Designing a minibinder for a bacterial glutaredoxin domain

Our target is a glutaredoxin domain-containing protein from the Bacillaceae. The site is a patch of loops and neighboring helices, where greasy side chains lie among small polar ones.

Here is the target: MEQLTLYTITSCIECGKIKSYLNKKEIPFEEINLFEQPNKQQELLNYTGDSIVPTIIHMGKVLEIGDL

And here is the starting binder, 93 residues long: SIDKIKKAVLTIMRAIIELKKDPEYKEPAEELEREAHKAGQIMLKLQLEVLRGKKPDEKDIKLIKKRLKDLKHILKDKFGVEIDLDLDEDEEN

Backbone model:
């Protein structure tokens, strides 16, 4: 099963809310901070056509927090 | 170079994170963080342009520098936080 990936940047309120929710629910995820790993922006662009954060990707699809 | 701009964005964002720890400043710092996020989105666009081998758009560079300058002034004026943004404050007459 492919792991959830959360794309973030530094100092992002909405990113923090998602991380808190996932941790509370004990849902494993990988965080990719795009300021720390700028080369990962291409992956996000491939999935969404955009570079908007926060974005949750699972199994090649954009998820909303309500889908979890 | 966009490295200096990125460092300035991160400096502002780290200052905002520290302000959020103080209950007196938490709510206004969260409002400032939303404005800083707009600069963060421009920074992501500039990063992507460089990754793709493109020259960063000069209009975006001007825009993010203006936003960073405005954020620096708000930090000083409203929060008493003075930061050095090694790119914008020395280039204008």
């Amino acid at each position: 099963m492919e792991q959830l990936t959360l794309y973030t940047i530094t100092s992002c309120i909405e990113c923090g809310k998602i991380k808190s929710y996932l941790n509370k629910k004990e849902i494993p995820f990988e965080e990719i901070n795009l300021f720390e790993q700028p080369n990962k922006q291409q992956e996000l662009l491939n999935y969404t056509g955009d570079s908007i954060v926060p974005t949750i990707i699972h199994m090649g699809k954009v998820l909303e927090i309500g889908d979890l | 170079s966009i490295d200096k701009i990125k460092k300035a964005v991160l400096t502002i964002m780290r200052a905002i994170i520290e302000l959020k720890k103080d209950p007196e400043y938490k709510e206004p710092a969260e409002e400032l963080e939303r404005e800083a996020h707009k600069a963060g989105q421009i920074m992501l666009k500039l990063q992507l342009e460089v990754l793709r081998g493109k020259k960063p758009d000069e209009k975006d560079i001007k825009l993010i520098k203006k936003r960073l300058k405005d954020l620096k002034h708000i930090l000083k004026d409203k929060f008493g936080v003075e930061i050095d943004l090694d790119l914008d404050e020395d280039e204008e007459n």

Every structure and binding effect here is a computed estimate that experiments would have to confirm.

The binder uses two helices. The first rests against the target's Thr10, Ser11 and Phe35. The second runs from the target's Ile13, past Ile9 and Leu34, to Gln41 and Leu45. Mutations always refer to the binder, and each trial is compared with the working design, the best one so far.

Trial 1 makes G40M, M43W and R52M. The binder's Gly40 grazes the target's Ile9 and Phe35, its Met43 leans on Phe35, and its Arg52 brushes Leu45. Where these mutations are made, predicted affinity falls steeply. No reliable complex emerges, perhaps because the added bulk has no room around Phe35.

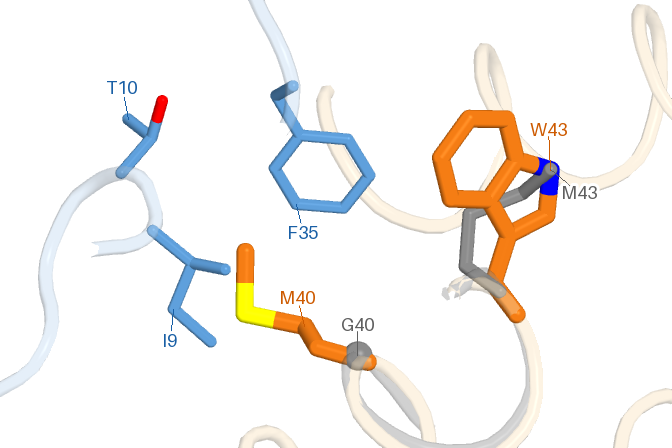
G40M and M43W near Ile9 and Phe35, with old side chains gray, new ones orange and target residues blue. Here and below, any dashes link polar atoms that lie close in one sampled model; the text goes by what most predictions agree on, which may be fewer bonds.

Trial 2 makes M13Q, I16N and E30D. The binder's Met13 covers the target's Thr10, Ser11 and Phe35, Ile16 skims Ser11, and Glu30 meets Ile13. What this set does, basically, is reduce predicted binding. The glutamine misses Phe35, the other two new residues make no lasting contact, and the binder's Glu33 lets go of Ser11. These losses may add up.

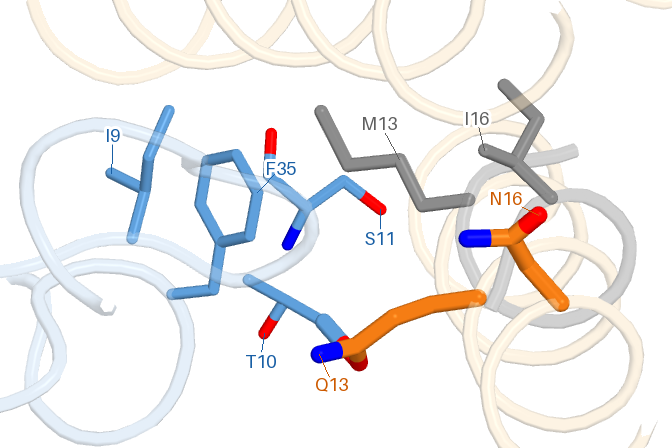
M13Q and I16N beside the target's Thr10, Ser11 and Phe35.

Trial 3 makes L10I, E30F and E33R. The binder's Leu10 touches the target's Thr10 and Phe35. Its Glu30 and Glu33 both meet Ile13, and Glu33 hydrogen-bonds to Ser11 and the Cys12 backbone. Modeling suggests that the binder roughly retains its affinity. The isoleucine keeps leucine's partners, while the phenylalanine finds none. The arginine forms a salt bridge with the target's Glu14 but nears its like-charged Lys17, so gains and losses may cancel.

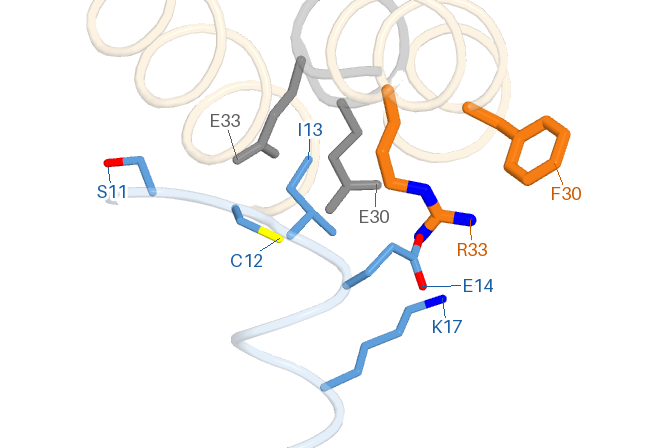
E33R and E30F with the target's Ile13, Glu14 and Lys17.

Trial 4 makes E30R, E33S and L48Y, replacing both glutamates at the target's Ile13 and a leucine against its Gln41 and Leu45. Following these mutations, the modeled complex is about equally stable. The arginine still reaches Ile13, though close to the target's Lys17, and the tyrosine keeps Leu45. The serine hydrogen-bonds to the target's Ser11, so a small polar group can apparently stand in for glutamate.

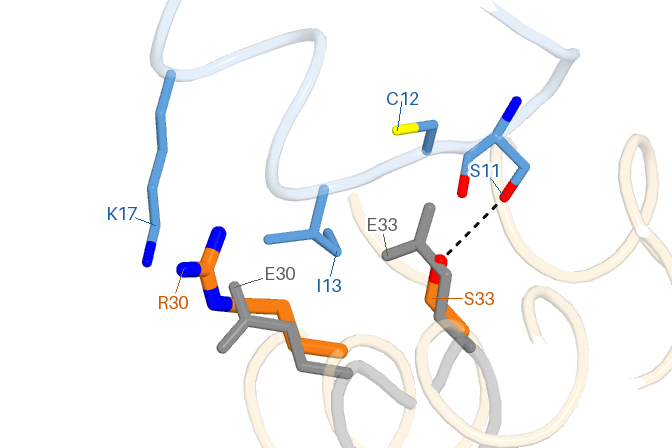
E33S and E30R near the target's Ser11, Ile13 and Lys17.

Trial 5 makes K6Y, E30D and L44Q. The binder's Lys6 bonds to the backbone of the target's Phe35, and Glu30 touches Ile13. Its Leu44 nestles among the target's Ile9, Leu34, Phe35, Gln41 and Val53. Our model suggests that these changes severely hinder recognition. It cannot place the binder with confidence, and a polar amide in that greasy hollow is a plausible cause.

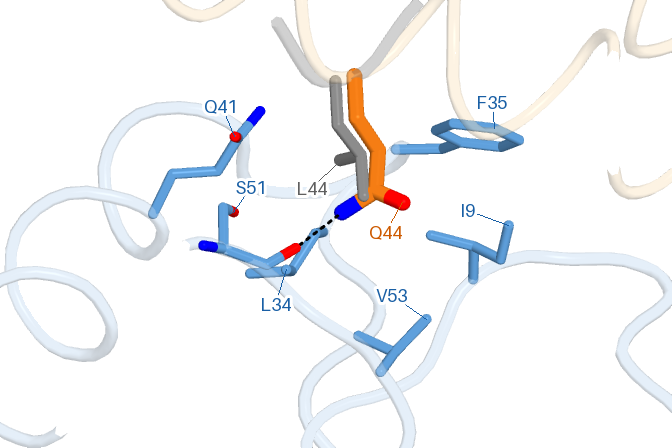
L44Q among the target's Ile9, Leu34, Phe35 and Val53.

Trial 6 makes E30Y, Q47H and L48Y. The binder's Glu30 meets the target's Ile13, and Leu48 meets its Gln41 and Leu45. The binder's Gln47 lies on Pro38 and hydrogen-bonds to the target's Gln41 and Leu34 backbone. Predicted affinity is sharply down, with no dependable docking. Since L48Y was tolerated earlier, suspicion falls on the other two, especially the loss of glutamine's bonding amide.

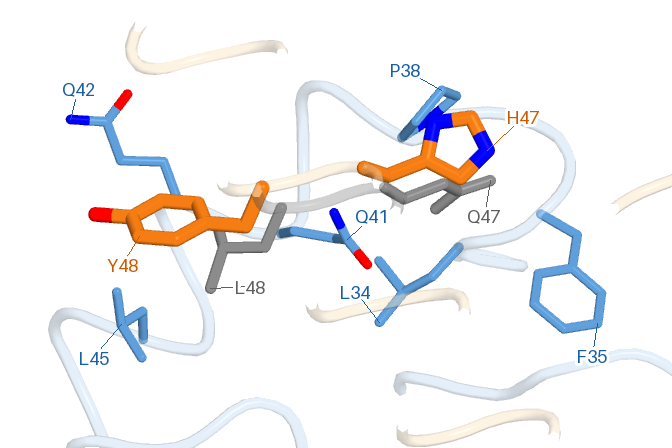
Q47H and L48Y near the target's Leu34, Gln41 and Leu45.

Trial 7 makes E33R, M43I and Q47E, at binder positions touching the target's Ser11, Phe35 and Leu34, respectively. Where these go in, predicted affinity plunges, and the binding arrangement becomes uncertain. Glutamate has glutamine's shape but cannot donate a hydrogen bond to a backbone carbonyl, which may matter, as may the branched isoleucine beside Phe35.

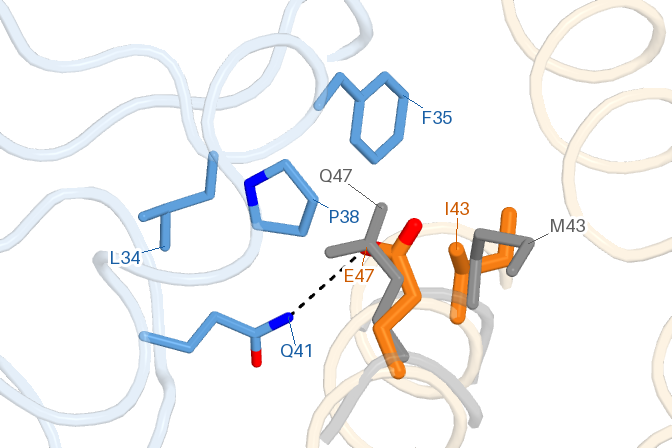
Q47E and M43I by the target's Leu34, Phe35 and Gln41.

Trial 8 makes L10R, E33A and Q47I. The old leucine touches the target's Thr10 and Phe35, the glutamate bonds to its Ser11 and Cys12, and the glutamine to its Leu34 and Gln41. The effect, basically, is to cut predicted binding drastically. The arginine keeps only Thr10, the alanine only Ile13, and the isoleucine settles on Phe35. Greasy contact seems a poor substitute for the lost hydrogen bonds.

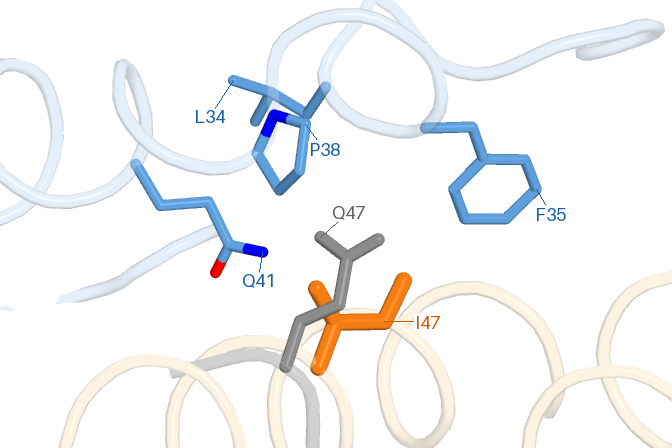
Q47I with the target's Leu34, Phe35 and Gln41.

Trial 9 makes K6R, M13H and L51Y. The binder's Lys6 and Met13 both touch the target's Phe35, and its Leu51 touches Asn39. Modeling suggests that the binder loses much of its affinity. Yet the arginine adds the target's Pro38, the histidine bonds to Ser11, and the tyrosine bonds to the Pro38 and Asn39 backbone. The binder's Glu33 does lose its Ser11 bond and Ile13 contact, but the contacts do not explain so large a drop.

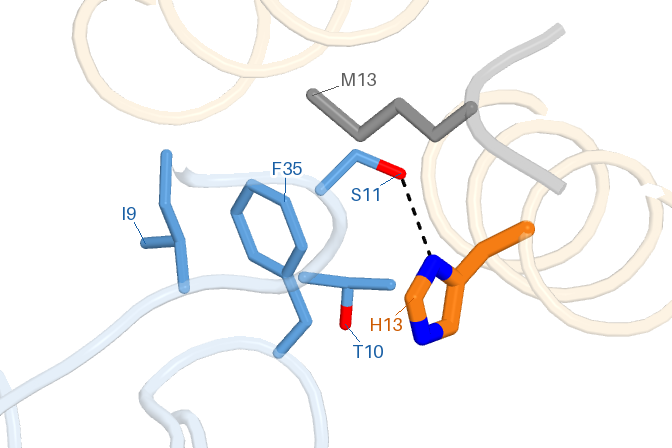
M13H beside the target's Thr10, Ser11 and Phe35.

Trial 10 makes E30D, L44T and Q47Y, altering the glutamate at the target's Ile13, the leucine in its hollow and the glutamine bonded to its Leu34 and Gln41. Following this, the complex is predicted to be far less stable, with no convincing fit. Threonine probably underfills the hollow, and tyrosine is unlikely to reproduce the amide's bonds.

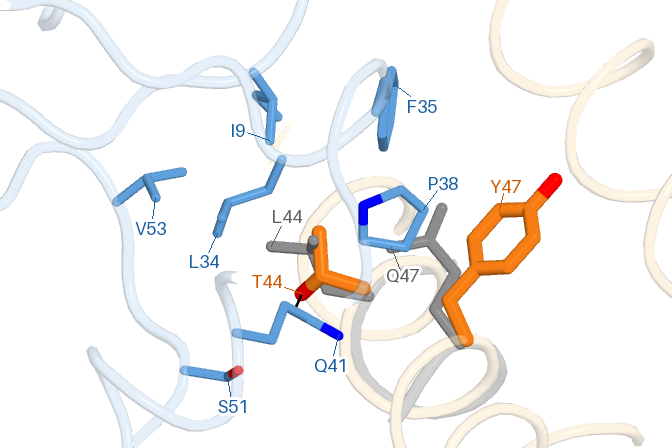
L44T and Q47Y near the target's Ile9, Leu34, Phe35 and Gln41.

Trial 11 makes E33I, H37V and L48H. The binder's Glu33 bonds to the target's Ser11, His37 lies against Ile9 and Cys12, and Leu48 against Gln41 and Leu45. Our model suggests that recognition suffers badly, and it finds no trustworthy placement. Isoleucine and valine cannot offer side-chain hydrogen bonds to the Ser11 loop, and both favor helices only modestly.

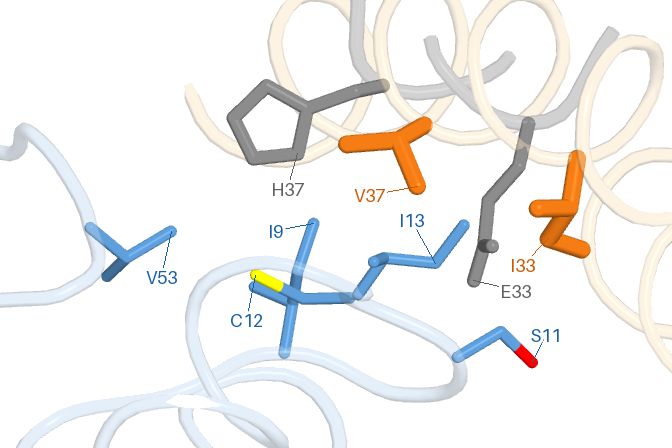
E33I and H37V facing the target's Ile9, Ser11 and Cys12.

Trial 12 makes K20R, E33Q and L51N. The binder's Lys20 has no regular partner, Glu33 bonds to the target's Ser11 and Cys12, and Leu51 touches Asn39. Predicted affinity is essentially flat. The glutamine bonds to Ser11, while the arginine and asparagine only brush the target. Binder position 33 evidently need not be negatively charged.

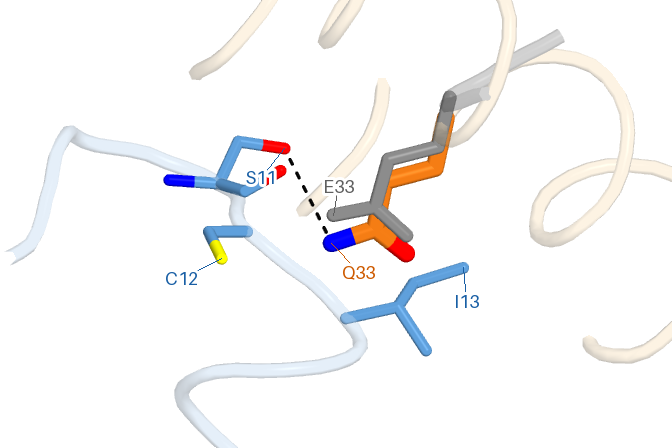
E33Q with the target's Ser11, Cys12 and Ile13.

Trial 13 makes L10N, Q47R and L51P. The old leucines touch the target's Phe35 and Asn39, respectively, and the glutamine bonds to its Leu34 and Gln41. With these in place, predicted affinity tumbles, and no credible complex forms. Proline may disrupt the second helix, though either partner mutation could also be responsible.

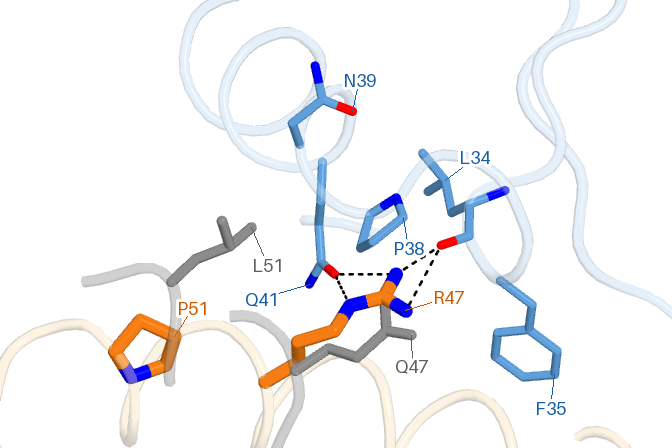
Q47R and L51P near the target's Leu34, Asn39 and Gln41.

Trial 14 makes K26F, V50A and K54R, at binder positions with no sustained target contact. What they do, basically, is leave predicted binding about as it was. The replacements also stay clear of the target, which probably explains it. The starting sequence is still the working design.

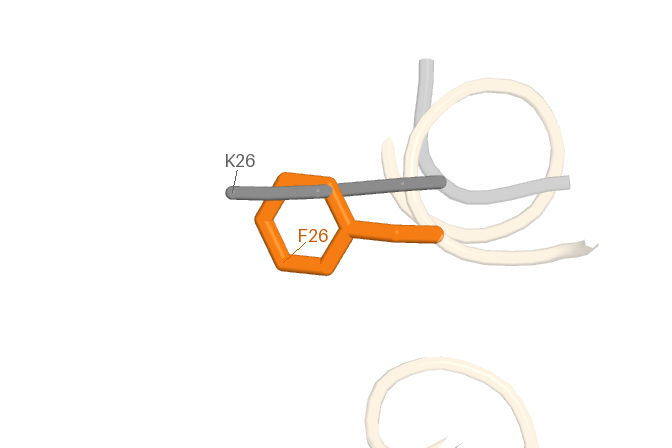
K26F, with no target residue close enough to draw.

Trial 15 makes M13S, K26F and Q41R. The binder's Met13 covers the target's Thr10, Ser11 and Phe35, Lys26 has no partner, and the binder's Gln41 grazes Ser51, Ile52 and Val53. Modeling suggests that the binder gains affinity, and this becomes the working design. The serine bonds to the target's Ser11, the binder's His37 to that residue's backbone, and the arginine to the Ser51 backbone, although the binder's Glu33 loses its Ser11 bond. Histidine at position 13 also bonded to Ser11, so serine's small size may matter, but no mutation is isolated here.

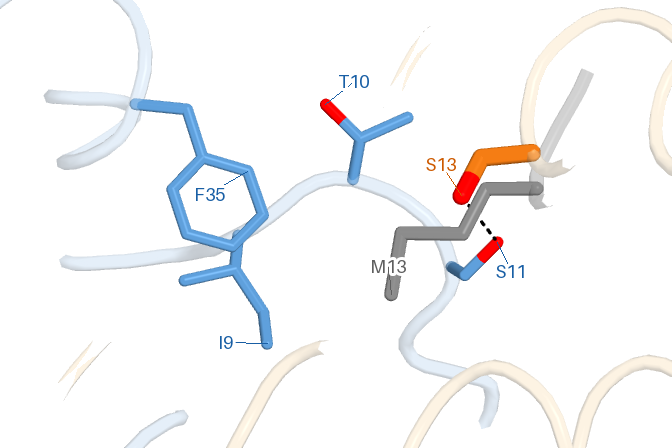
M13S beside the target's Thr10, Ser11 and Phe35.

Trial 16 makes K6R, L10V and R52Q. The binder's Lys6 bonds to the target's Phe35 backbone, Leu10 touches Thr10 and Phe35, and Arg52 brushes Leu45. Following these mutations, the modeled complex is more stable, and all three are carried forward. The new arginine spans Phe35 and Pro38, the valine keeps Phe35, and the glutamine still brushes Leu45. The binder's Gln47 now meets Phe35 too, while its Arg41 loses the Ser51 bond. A snugger fit around the ring is possible, but K6R also appeared in a losing set and cannot take sole credit.

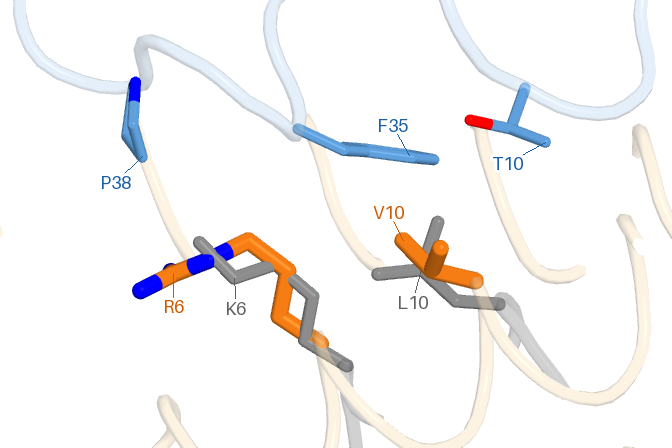
K6R and L10V around the target's Thr10, Phe35 and Pro38.

Trial 17 makes L46V, E82N and D90N, replacing binder residues that have no persistent target partner. Our model suggests that recognition is little affected, so the working design stands. The new residues also stay off the interface, and the small contact gains elsewhere seem unimportant.

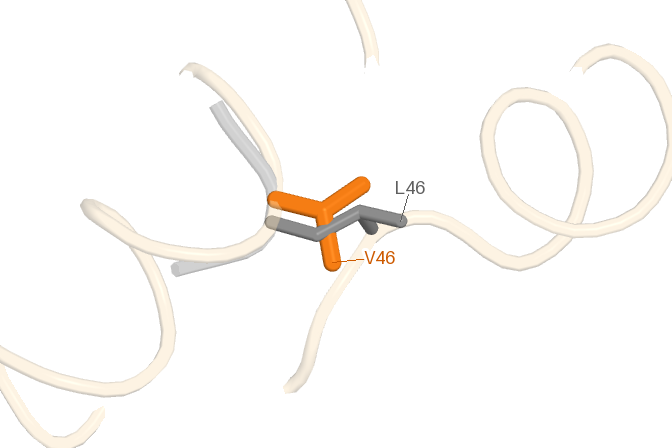
L46V, with no target residue near enough to show.

Trial 18 makes R6F, E30Y and H37S. The binder's Arg6 spans the target's Phe35 and Pro38, Glu30 touches Ile13, and His37 covers Ile9 and Cys12 while bonding to the Ser11 backbone. Predicted affinity is far down. The phenylalanine keeps only Phe35, the tyrosine keeps Ile13, and the serine makes backbone bonds but abandons Ile9 and Cys12. That lost cover may contribute, along with broken bonds from the binder's Ser13 and Gln47.

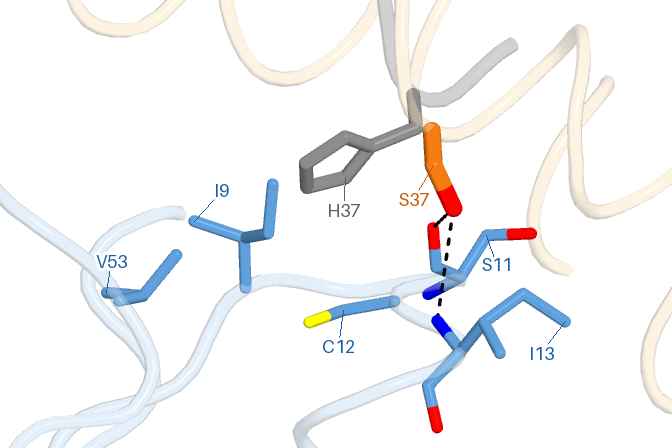
H37S near the target's Ile9, Ser11, Cys12 and Ile13.

Trial 19 makes S13H, E33W and L44Y. The binder's Ser13 bonds to the target's Ser11, Glu33 to the Cys12 backbone, and Leu44 sits against Ile9, Leu34 and Phe35. Where these are made, predicted affinity drops heavily. The histidine keeps the Ser11 bond, and the tyrosine adds bonds to the target's Gln41 and Ser51. But the tryptophan touches only Ser11, and the binder loses its hold on Ile13, so the larger rings may be prying that end away.

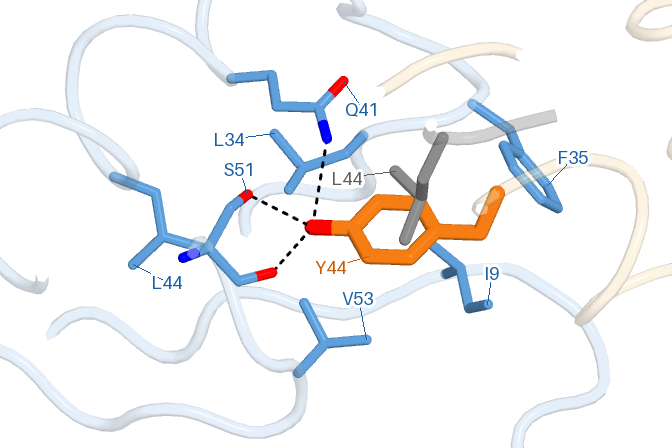
L44Y among the target's Ile9, Leu34, Phe35, Gln41 and Ser51.

The best design overall is therefore the one from trial 16, carrying K6R, L10V, M13S, K26F, Q41R and R52Q. It is predicted to bind far better than the start, with a confidently modeled interface that includes a salt bridge from the binder's Arg14 to the target's Glu36.

Its sequence is: SIDKIRKAVVTISRAIIELKKDPEYFEPAEELEREAHKAGRIMLKLQLEVLQGKKPDEKDIKLIKKRLKDLKHILKDKFGVEIDLDLDEDEEN

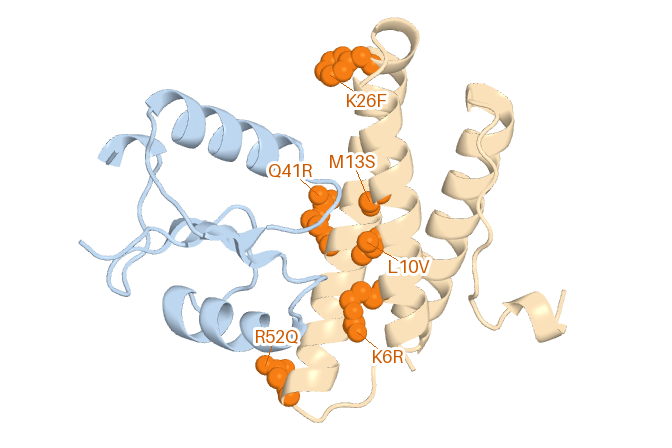
The final complex, with the target pale blue, the binder pale orange and the changed side chains as orange spheres.

So what does this target want? With the caution that mutations always came in groups, the predictions favor keeping the binder's Leu44 in the greasy hollow, its Gln47 bonded to the target's Leu34 and Gln41, its His37 over Ile9 and Cys12, and its Met43 on Phe35. Every set that replaced one of these fared far worse.

Around the target's Phe35, they favor modest aliphatic side chains at binder positions 9 and 10, and arginine or lysine at 6. Facing the target's Ser11 loop, they favor a small hydrogen-bonding serine at binder position 13 and a polar residue at 33. They argue against crowding these positions with rings, putting polar groups in the hollow, or placing proline in the second helix. Extra hydrogen bonds alone are no guarantee of better predicted binding.